Side-chain changes in a nanobody designed against hydroxymethylglutaryl-CoA reductase

A surface that mixes small residues with many carboxylates poses an awkward chemical problem: it offers limited hydrophobic area to bury, and its polar groups need new partners once they lose their water. The site considered here, on hydroxymethylglutaryl-CoA reductase from Chloroflexota, is such a surface, built from strands and their adjoining loops. All structures and outcomes below come from computation, and none from experiment.

The target sequence, possibly a single domain of the protein, is: MISVPGFLLRRLYVNGSLKNATGGFEFELRNSLGSGYSQKVWPLKVDGDELQATGSYFIVDGKETAFSEVSPDNTFSLEVNKTITIWIDGVALEPGVHTIEMGFDVPGIGTMRFDFTDEVGDE

The starting nanobody (VHH) is: QLQLVESGGGLVQPGGSLRLSCAASGFTFSYFYMAWVRQPHGKGLEYIATIGFKGSKKWYSDSVKGRFTISRDNAKNTLYLQMNSLKPEDTAMYYCARLNGRSSGIRISYKGQGTQVTVSS

Structure prediction before any mutation:
């Protein structure tokens, strides 16, 4: 099993994209690492704690896919240089600095995890 | 239970003023943009004003801009609409609405029972 360093995976995060929206928050990833797919997406951690959200979603080209829909039989695939919006429904972040951890399972590699830190403004 | 309860409607003469209130409960009020929408009899819903989390970002439809003011008090979980220079065309049922979603896909996730505003001489 090959482990990918977290600092390389952190390049997926689009700096400055973490923000609240109404009734939730969002951020962006951009796949600069290569084509791939995942068979499971883990719940986010926010500041070390597993997030309790109503729903968590990928959005690519306007198409929404819930984290819960991703499975070995329904994988989530990404083209290189596609932007993915992550939408978290039911929880907003307090203004200030937050660390978000994301994890996903890739066949043949295993669980890949990374974190990023960014600031959420007042409005 | 999620609730939005409007009050302050009534009968008023043209040129008059009313202040609507909306009491919110059952959810974290400060997580949500809020809106006032109205429905004239026999017509569809019209967005008239929206307000952001802290009350600093506001939007008004052209039909009410300059006459109506939306505001919120997050400590009291209350949304307000100050309506001045009322016209007969403002006659409608007024609803408090909670908005949900990303900026590219905002929708009403809950709407109250409404309060009637009638502007007539």
């Amino acid at each position: 099993m090959i482990s990918v360093p977290g600092f390389l995976l952190r390049r997926l995060y689009v700096n400055g994209s973490l923000k609240n929206a109404t009734g939730g928050f969002e951020f962006e990833l951009r796949n600069s690492l290569g084509s791939g797919y995942s068979q499971k997406v883990w719940p986010l951690k926010v500041d070390g704690d597993e997030l309790q959200a109503t729903g968590s979603y990928f959005i690519v080209d306007g198409k929404e896919t819930a984290f819960s829909e991703v499975s070995p039989d329904n994988t989530f695939s990404l083209e290189v240089n596609k932007t993915i919006t992550i939408w978290i429904d039911g929880v907003a972040l307090e203004p200030g600095v937050h660390t978000i951890e994301m994890g996903f399972d890739v066949p043949g590699i295993g669980t890949m995890r990374f974190d990023f830190t960014d600031e959420v403004g007042d409005e | 239970q999620l609730q939005l309860v409007e009050s302050g409607g009534g009968l008023v003469q043209p040129g008059g003023s009313l202040r609507l209130s909306c009491a919110a409960s059952g959810f974290t009020f400060s997580y949500f943009y809020m809106a006032w929408v109205r429905q004239p009899h026999g017509k569809g819903l019209e967005y008239i004003a929206t307000i952001g989390f802290k009350g600093s970002k506001k939007w008004y439809s052209d039909s009410v801009k300059g006459r109506f003011t939306i505001s919120r008090d997050n400590a009291k979980n209350t949304l307000y609409l100050q309506m001045n220079s009322l016209k007969p065309e403002d006659t409608a049922m007024y609803y408090c609405a909670r908005l949900n979603g990303r900026s590219s896909g905002i929708r009403i996730s809950y709407k109250g029972q409404g309060t009637q505003v009638t502007v007539s001489s």

Numbering is sequential along each chain and follows no antibody scheme. In the starting model, the nanobody's first binding loop, CDR1, lies against target Thr22, Gly23 and Ala92. CDR2 covers target Asn20 to Thr22 and the terminal Glu123. CDR3 hydrogen-bonds to target Thr22 and Asp89 and reaches Glu26, Ile59 and Trp87. Each variant is built from the running best, initially this design, and compared with it.

Arginine in place of Lys54, in CDR2, leaves predicted affinity essentially unchanged. Both residues rest against target Glu123 and share a backbone hydrogen bond with it. Arginine also reaches target Pro95 and Asp122, and binder Gly55 gains a backbone hydrogen bond to Glu123, but these additions bring no clear benefit. Lysine stays.

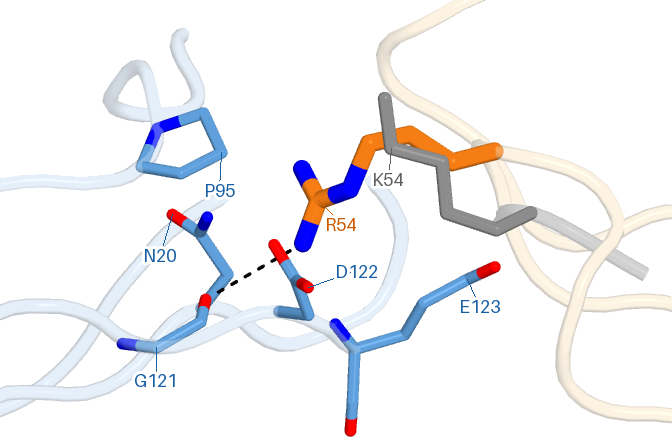
Arginine in place of Lys54 near target Pro95, Asp122 and Glu123, with the old side chain gray, the new one orange and target residues blue. Only one of the repeated predictions is pictured each time, with dashes for its possible hydrogen bonds; some don't hold up in repeat predictions, and the text doesn't count them.

Tryptophan in place of Tyr33 in CDR1, with histidine in place of Asn100 in CDR3, comes out ahead in the prediction. Tryptophan preserves the packing and backbone hydrogen bond at target Thr22. Histidine keeps the hydrogen bond to target Asp89 and trades one to the Thr22 backbone for contact with Gly23, while binder Gly55 gains a backbone bond to target Glu123. Flat rings may cover these small target residues well, although neither change can be credited alone. Both are carried forward.

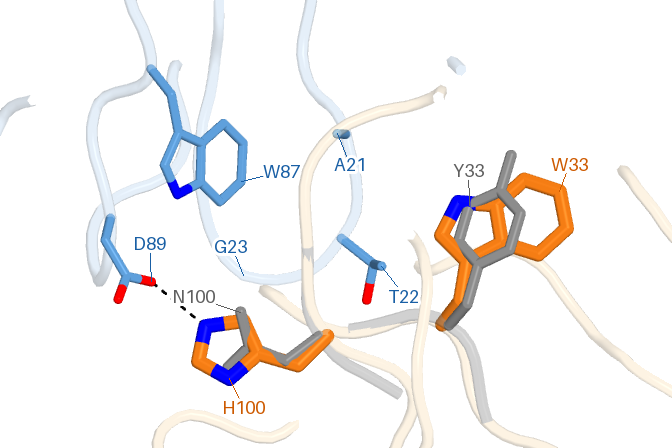
Tryptophan in place of Tyr33 and histidine in place of Asn100, with target Thr22, Gly23 and Asp89.

Threonine in place of Leu99 and leucine in place of Ser103, both in CDR3, are together expected to reduce affinity greatly. In the running best, Leu99 makes a backbone hydrogen bond to target Thr22, and Ser103 engages target Glu26 through both backbone and side chain. The variant cannot be placed reliably on the target, so its contacts are unknown. Replacing a hydroxyl with hydrocarbon beside a carboxylate is one plausible cost, but the threonine may also contribute.

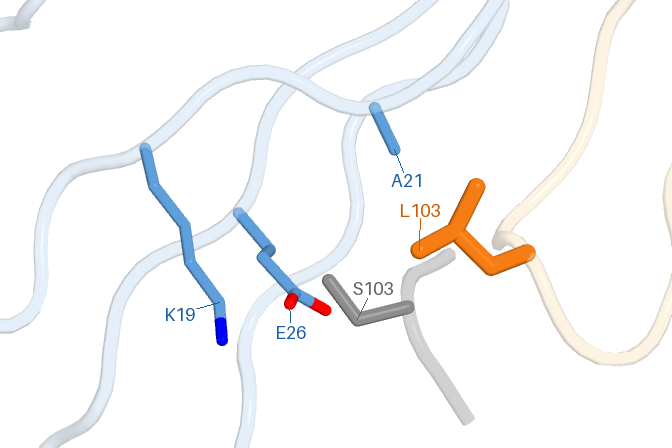
Leucine in place of Ser103, with target Lys19, Ala21 and Glu26.

With leucine in place of Phe53 and arginine in place of Lys54, the design comes out far ahead in the prediction. Leucine keeps the contact with target Asn20, and arginine keeps that with target Pro95 while adding Asp122. Both positions let go of target Glu123, and binder Lys57 loses its backbone hydrogen bond there. Since arginine alone makes little difference in the starting design, the gain may come from the smaller leucine or from the combination, perhaps through a better seating of CDR2. This variant becomes the running best.

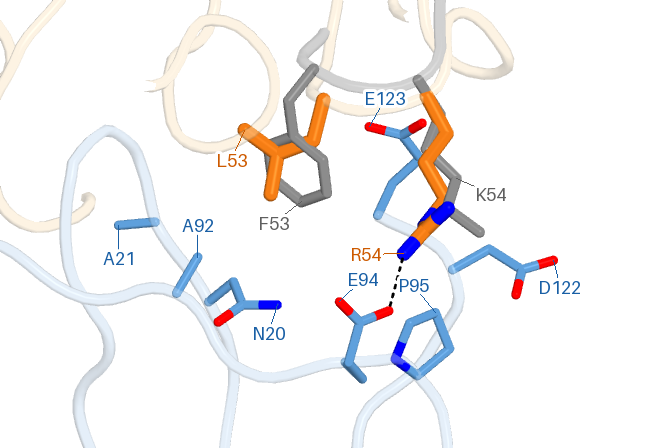
Leucine in place of Phe53 and arginine in place of Lys54, with target Asn20, Pro95, Asp122 and Glu123.

A variant with alanine in place of Ser56 and threonine in place of Gly101 falls far behind in the prediction. Beforehand, Ser56 only grazes target Glu123, whereas Gly101 forms a main-chain hydrogen bond with the backbone of target Thr22. No dependable model of the new complex emerges. A branched side chain could obstruct that close approach of the backbones, though the pair does not isolate this effect.

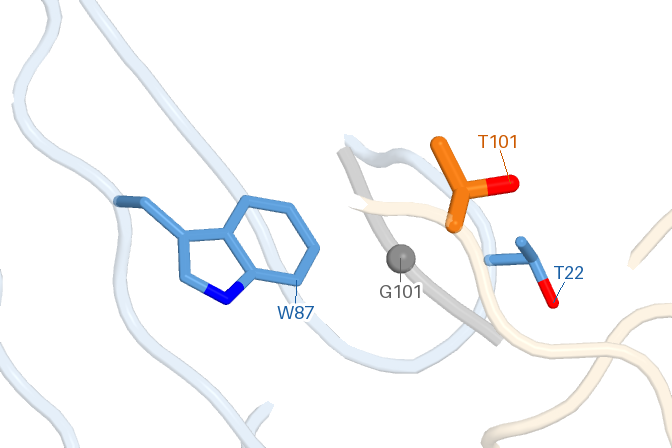
Threonine in place of Gly101, with target Thr22 and Trp87.

Serine in place of Tyr31, in CDR1, is expected to reduce affinity. It retains the backbone pairing with target Gly23 and contact with Val91 and Ala92, and even adds a hydrogen bond to the Ala92 backbone. Farther away, target Glu26 loses its hydrogen bonds with binder Ser103 and gains a salt bridge with binder Arg102. A small polar side chain probably covers the nonpolar patch less well than a ring, although the CDR3 rearrangement may matter too.

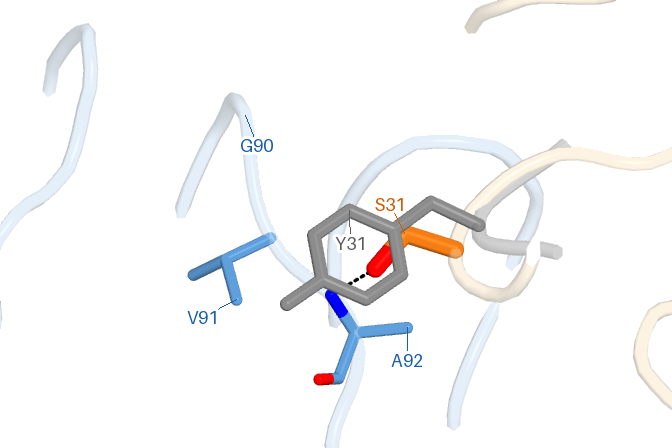
Serine in place of Tyr31, with target Gly90, Val91 and Ala92.

Phenylalanine in place of Tyr31 comes out level in the prediction. The backbone bond to target Gly23 and the packing against Val91 and Ala92 persist. Taken with the serine result, this suggests that the ring is useful and its hydroxyl dispensable. Tyrosine is retained.

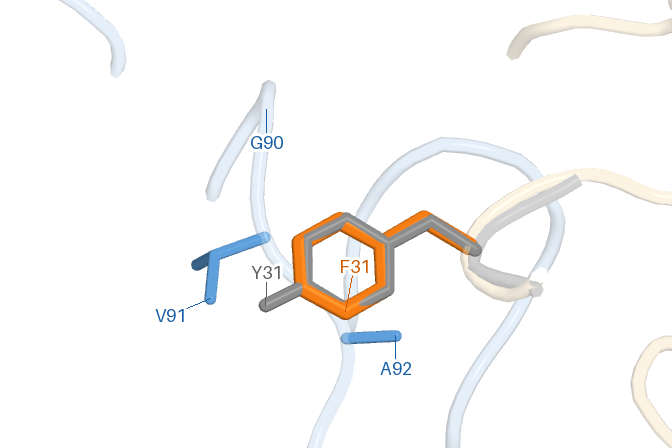
Phenylalanine in place of Tyr31, with target Gly90, Val91 and Ala92.

Tyrosine in place of Trp33, combined with leucine in place of His100, puts the design behind in the prediction. Tyrosine maintains the contacts with target Thr22 and also touches Ala21. Leucine still lies against target Gly23 but cannot hydrogen-bond to Asp89, and binder Arg54 loses contact with target Asp122. Depriving Asp89 of the partner that both asparagine and histidine supply is a reasonable explanation, but the change at position 33 cannot be excluded.

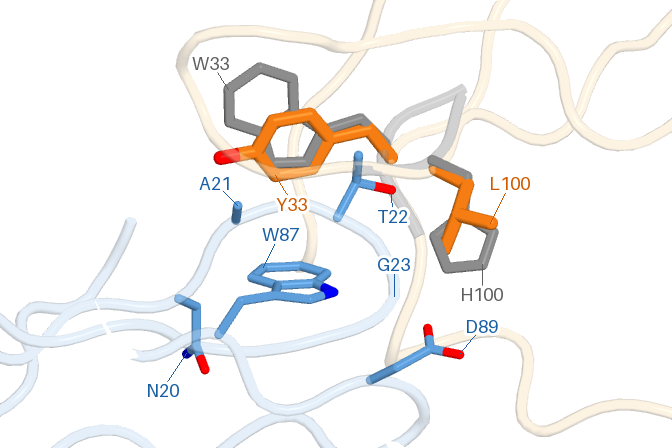
Tyrosine in place of Trp33 and leucine in place of His100, with target Ala21, Thr22, Gly23 and Asp89.

Tyrosine in place of Gly101 is expected to reduce affinity sharply. Glycine pairs with the backbone of target Thr22, whereas the tyrosine variant finds no convincing position on the target. This time the change stands alone. Together with the earlier threonine variant, it suggests that there is little room for a side chain here, or that CDR3 needs a backbone conformation most accessible to glycine.

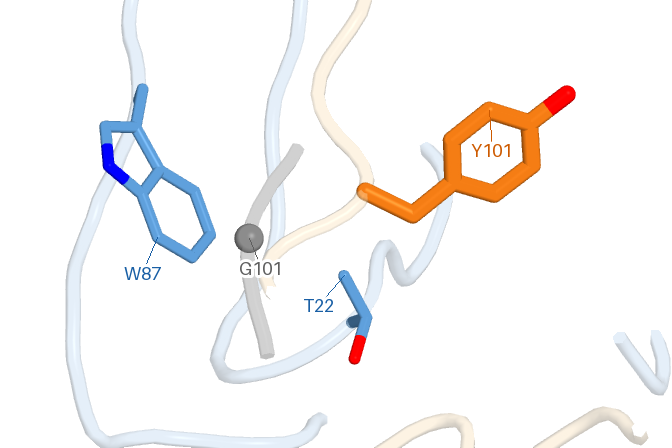
Tyrosine in place of Gly101, with target Thr22 and Trp87.

Asparagine in place of Gly105, in CDR3, is expected to enhance affinity. Neither residue touches the target consistently, so direct contacts do not explain the gain. Binder Arg102, however, acquires a salt bridge with target Glu64. Asparagine is less flexible than glycine and may favor a loop shape that presents the arginine to this carboxylate. The change joins the running best.

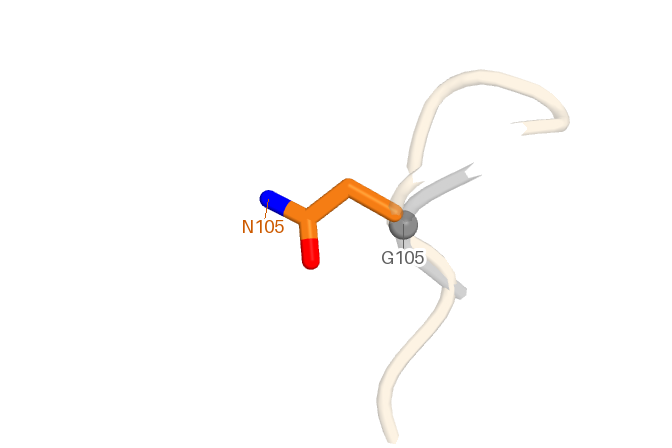
Asparagine in place of Gly105, with no target residue near enough to be drawn.

Valine in place of Phe32 plus tryptophan in place of Leu99 comes out far behind in the prediction. In the running best, Phe32 rests on target Gly23 and Leu99 makes a backbone hydrogen bond to target Thr22. The variant's placement is too uncertain to assign contacts. Shrinking one side chain and enlarging the other may distort the loops around these target residues, and either change could be responsible.

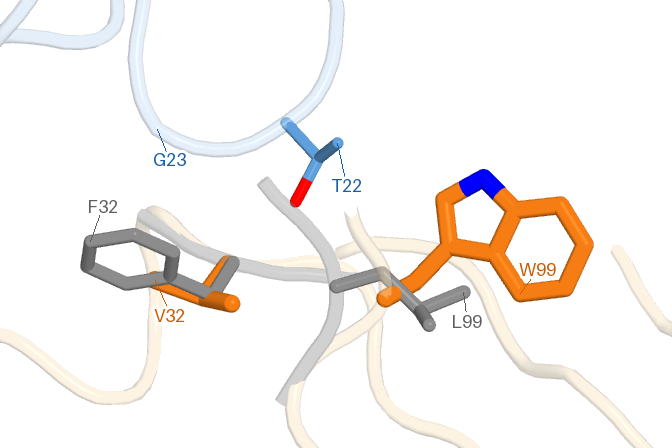
Valine in place of Phe32 and tryptophan in place of Leu99, laid onto the earlier design's pose beside target Thr22 and Gly23.

Histidine in place of Phe32 and lysine in place of Arg54 are jointly expected to reduce affinity. Histidine preserves the contact with target Gly23. Arg54 by now forms a salt bridge with target Glu94; lysine loses this, keeps Pro95, and shifts its packing from Asp122 to Glu123. Arginine's longer reach may matter more here than in the starting design, or the more polar ring at position 32 may fit less well.

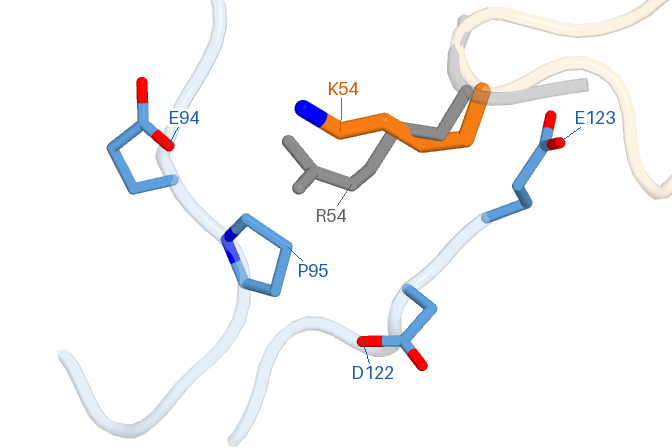
Lysine in place of Arg54, with target Glu94, Pro95, Asp122 and Glu123.

Serine in place of Trp33 with asparagine in place of Ser56 makes no appreciable difference to predicted affinity. Position 33 loses its packing on target Ala21 and Thr22 and its hydrogen bond to the Ala21 backbone, but keeps its backbone bond to Thr22. Asparagine retains the packing and backbone bond at target Glu123, without serine's side-chain bond. The lost contacts do not explain a level result; the backbone bonds may matter more, or the changes may offset each other. Neither is adopted.

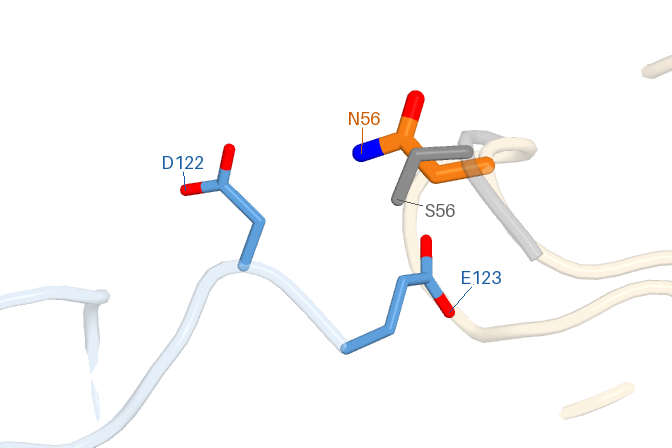
Asparagine in place of Ser56, with target Asp122 and Glu123.

With valine in place of Ile106, in CDR3, the prediction is about even. Both branched side chains touch target Thr22, so isoleucine's extra carbon appears to add little. The running best is unchanged.

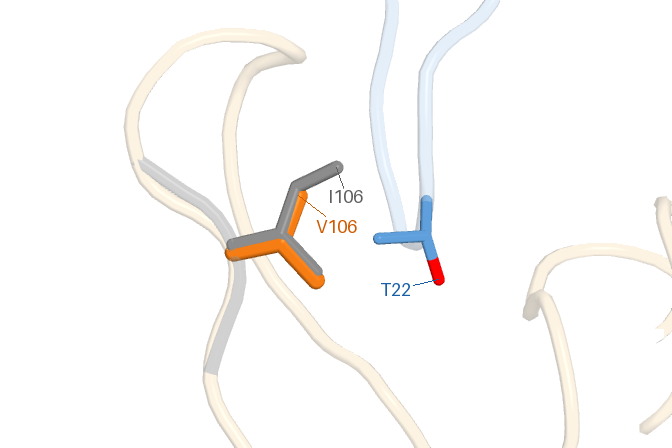
Valine in place of Ile106, with target Thr22.

Tyrosines in place of both Trp33 and Leu53 come out behind in the prediction. Tyr33 holds on to target Thr22 but loses the contacts with Ala21. Tyr53 adds a hydrogen bond to target Asn20 and packing against Glu123, while binder Arg54 gains contact with that glutamate and loses its salt bridge with target Glu94. An aromatic ring at position 53 may seat CDR2 less favorably, consistent with the earlier replacement of phenylalanine, though neither comparison isolates the position.

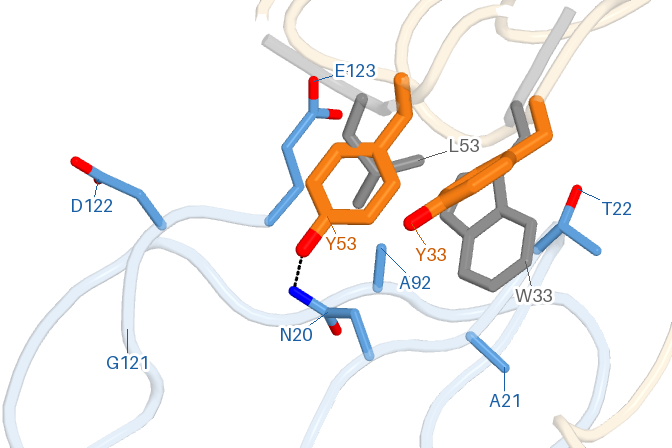
Tyrosines in place of Trp33 and Leu53, with target Asn20, Ala21, Thr22 and Glu123.

The best design overall carries Trp33, Leu53, Arg54, His100 and Asn105. It comes out far ahead of the start in the prediction, with a confidently modelled interface.

Its sequence is: QLQLVESGGGLVQPGGSLRLSCAASGFTFSYFWMAWVRQPHGKGLEYIATIGLRGSKKWYSDSVKGRFTISRDNAKNTLYLQMNSLKPEDTAMYYCARLHGRSSNIRISYKGQGTQVTVSS

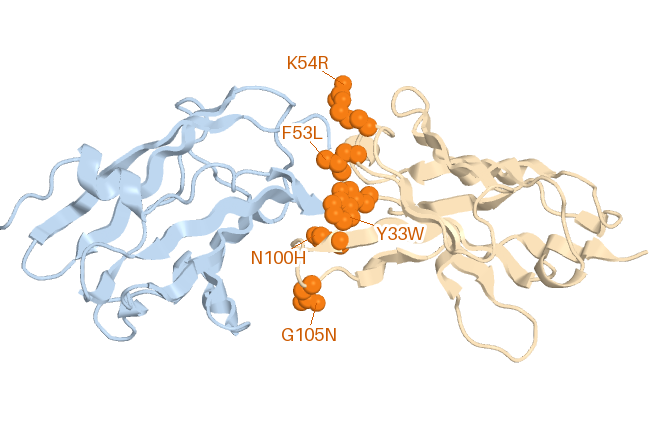
The final complex, with the target pale blue, the binder pale orange and side chains that differ from the start as orange spheres.

The predictions favor a binder that brings its backbone close to target Thr22 and Gly23, through hydrogen bonds from binder positions 31, 33, 99 and 101. Within that core, they prefer glycine at 101 and an aromatic ring at 31, the latter against target Val91 and Ala92. Binder Phe32, Leu99 and Ser103 are best retained, as is a hydrogen-bonding side chain at 100 for target Asp89, although this evidence comes from paired changes. Binder position 106 accepts isoleucine or valine, and position 33 need not always be large.

At the acidic edges, the favored arrangement combines binder Leu53 on target Asn20 with binder Arg54 near target Glu94. Binder Arg102 reaches target Glu64, possibly helped by asparagine at binder position 105. The predictions argue against bulk at binder position 101 and serine at 31, and more tentatively against an aromatic ring at 53 or nonpolar side chains facing target Glu26 and Asp89. Extra contacts with target Glu123 do not in themselves signal higher predicted affinity.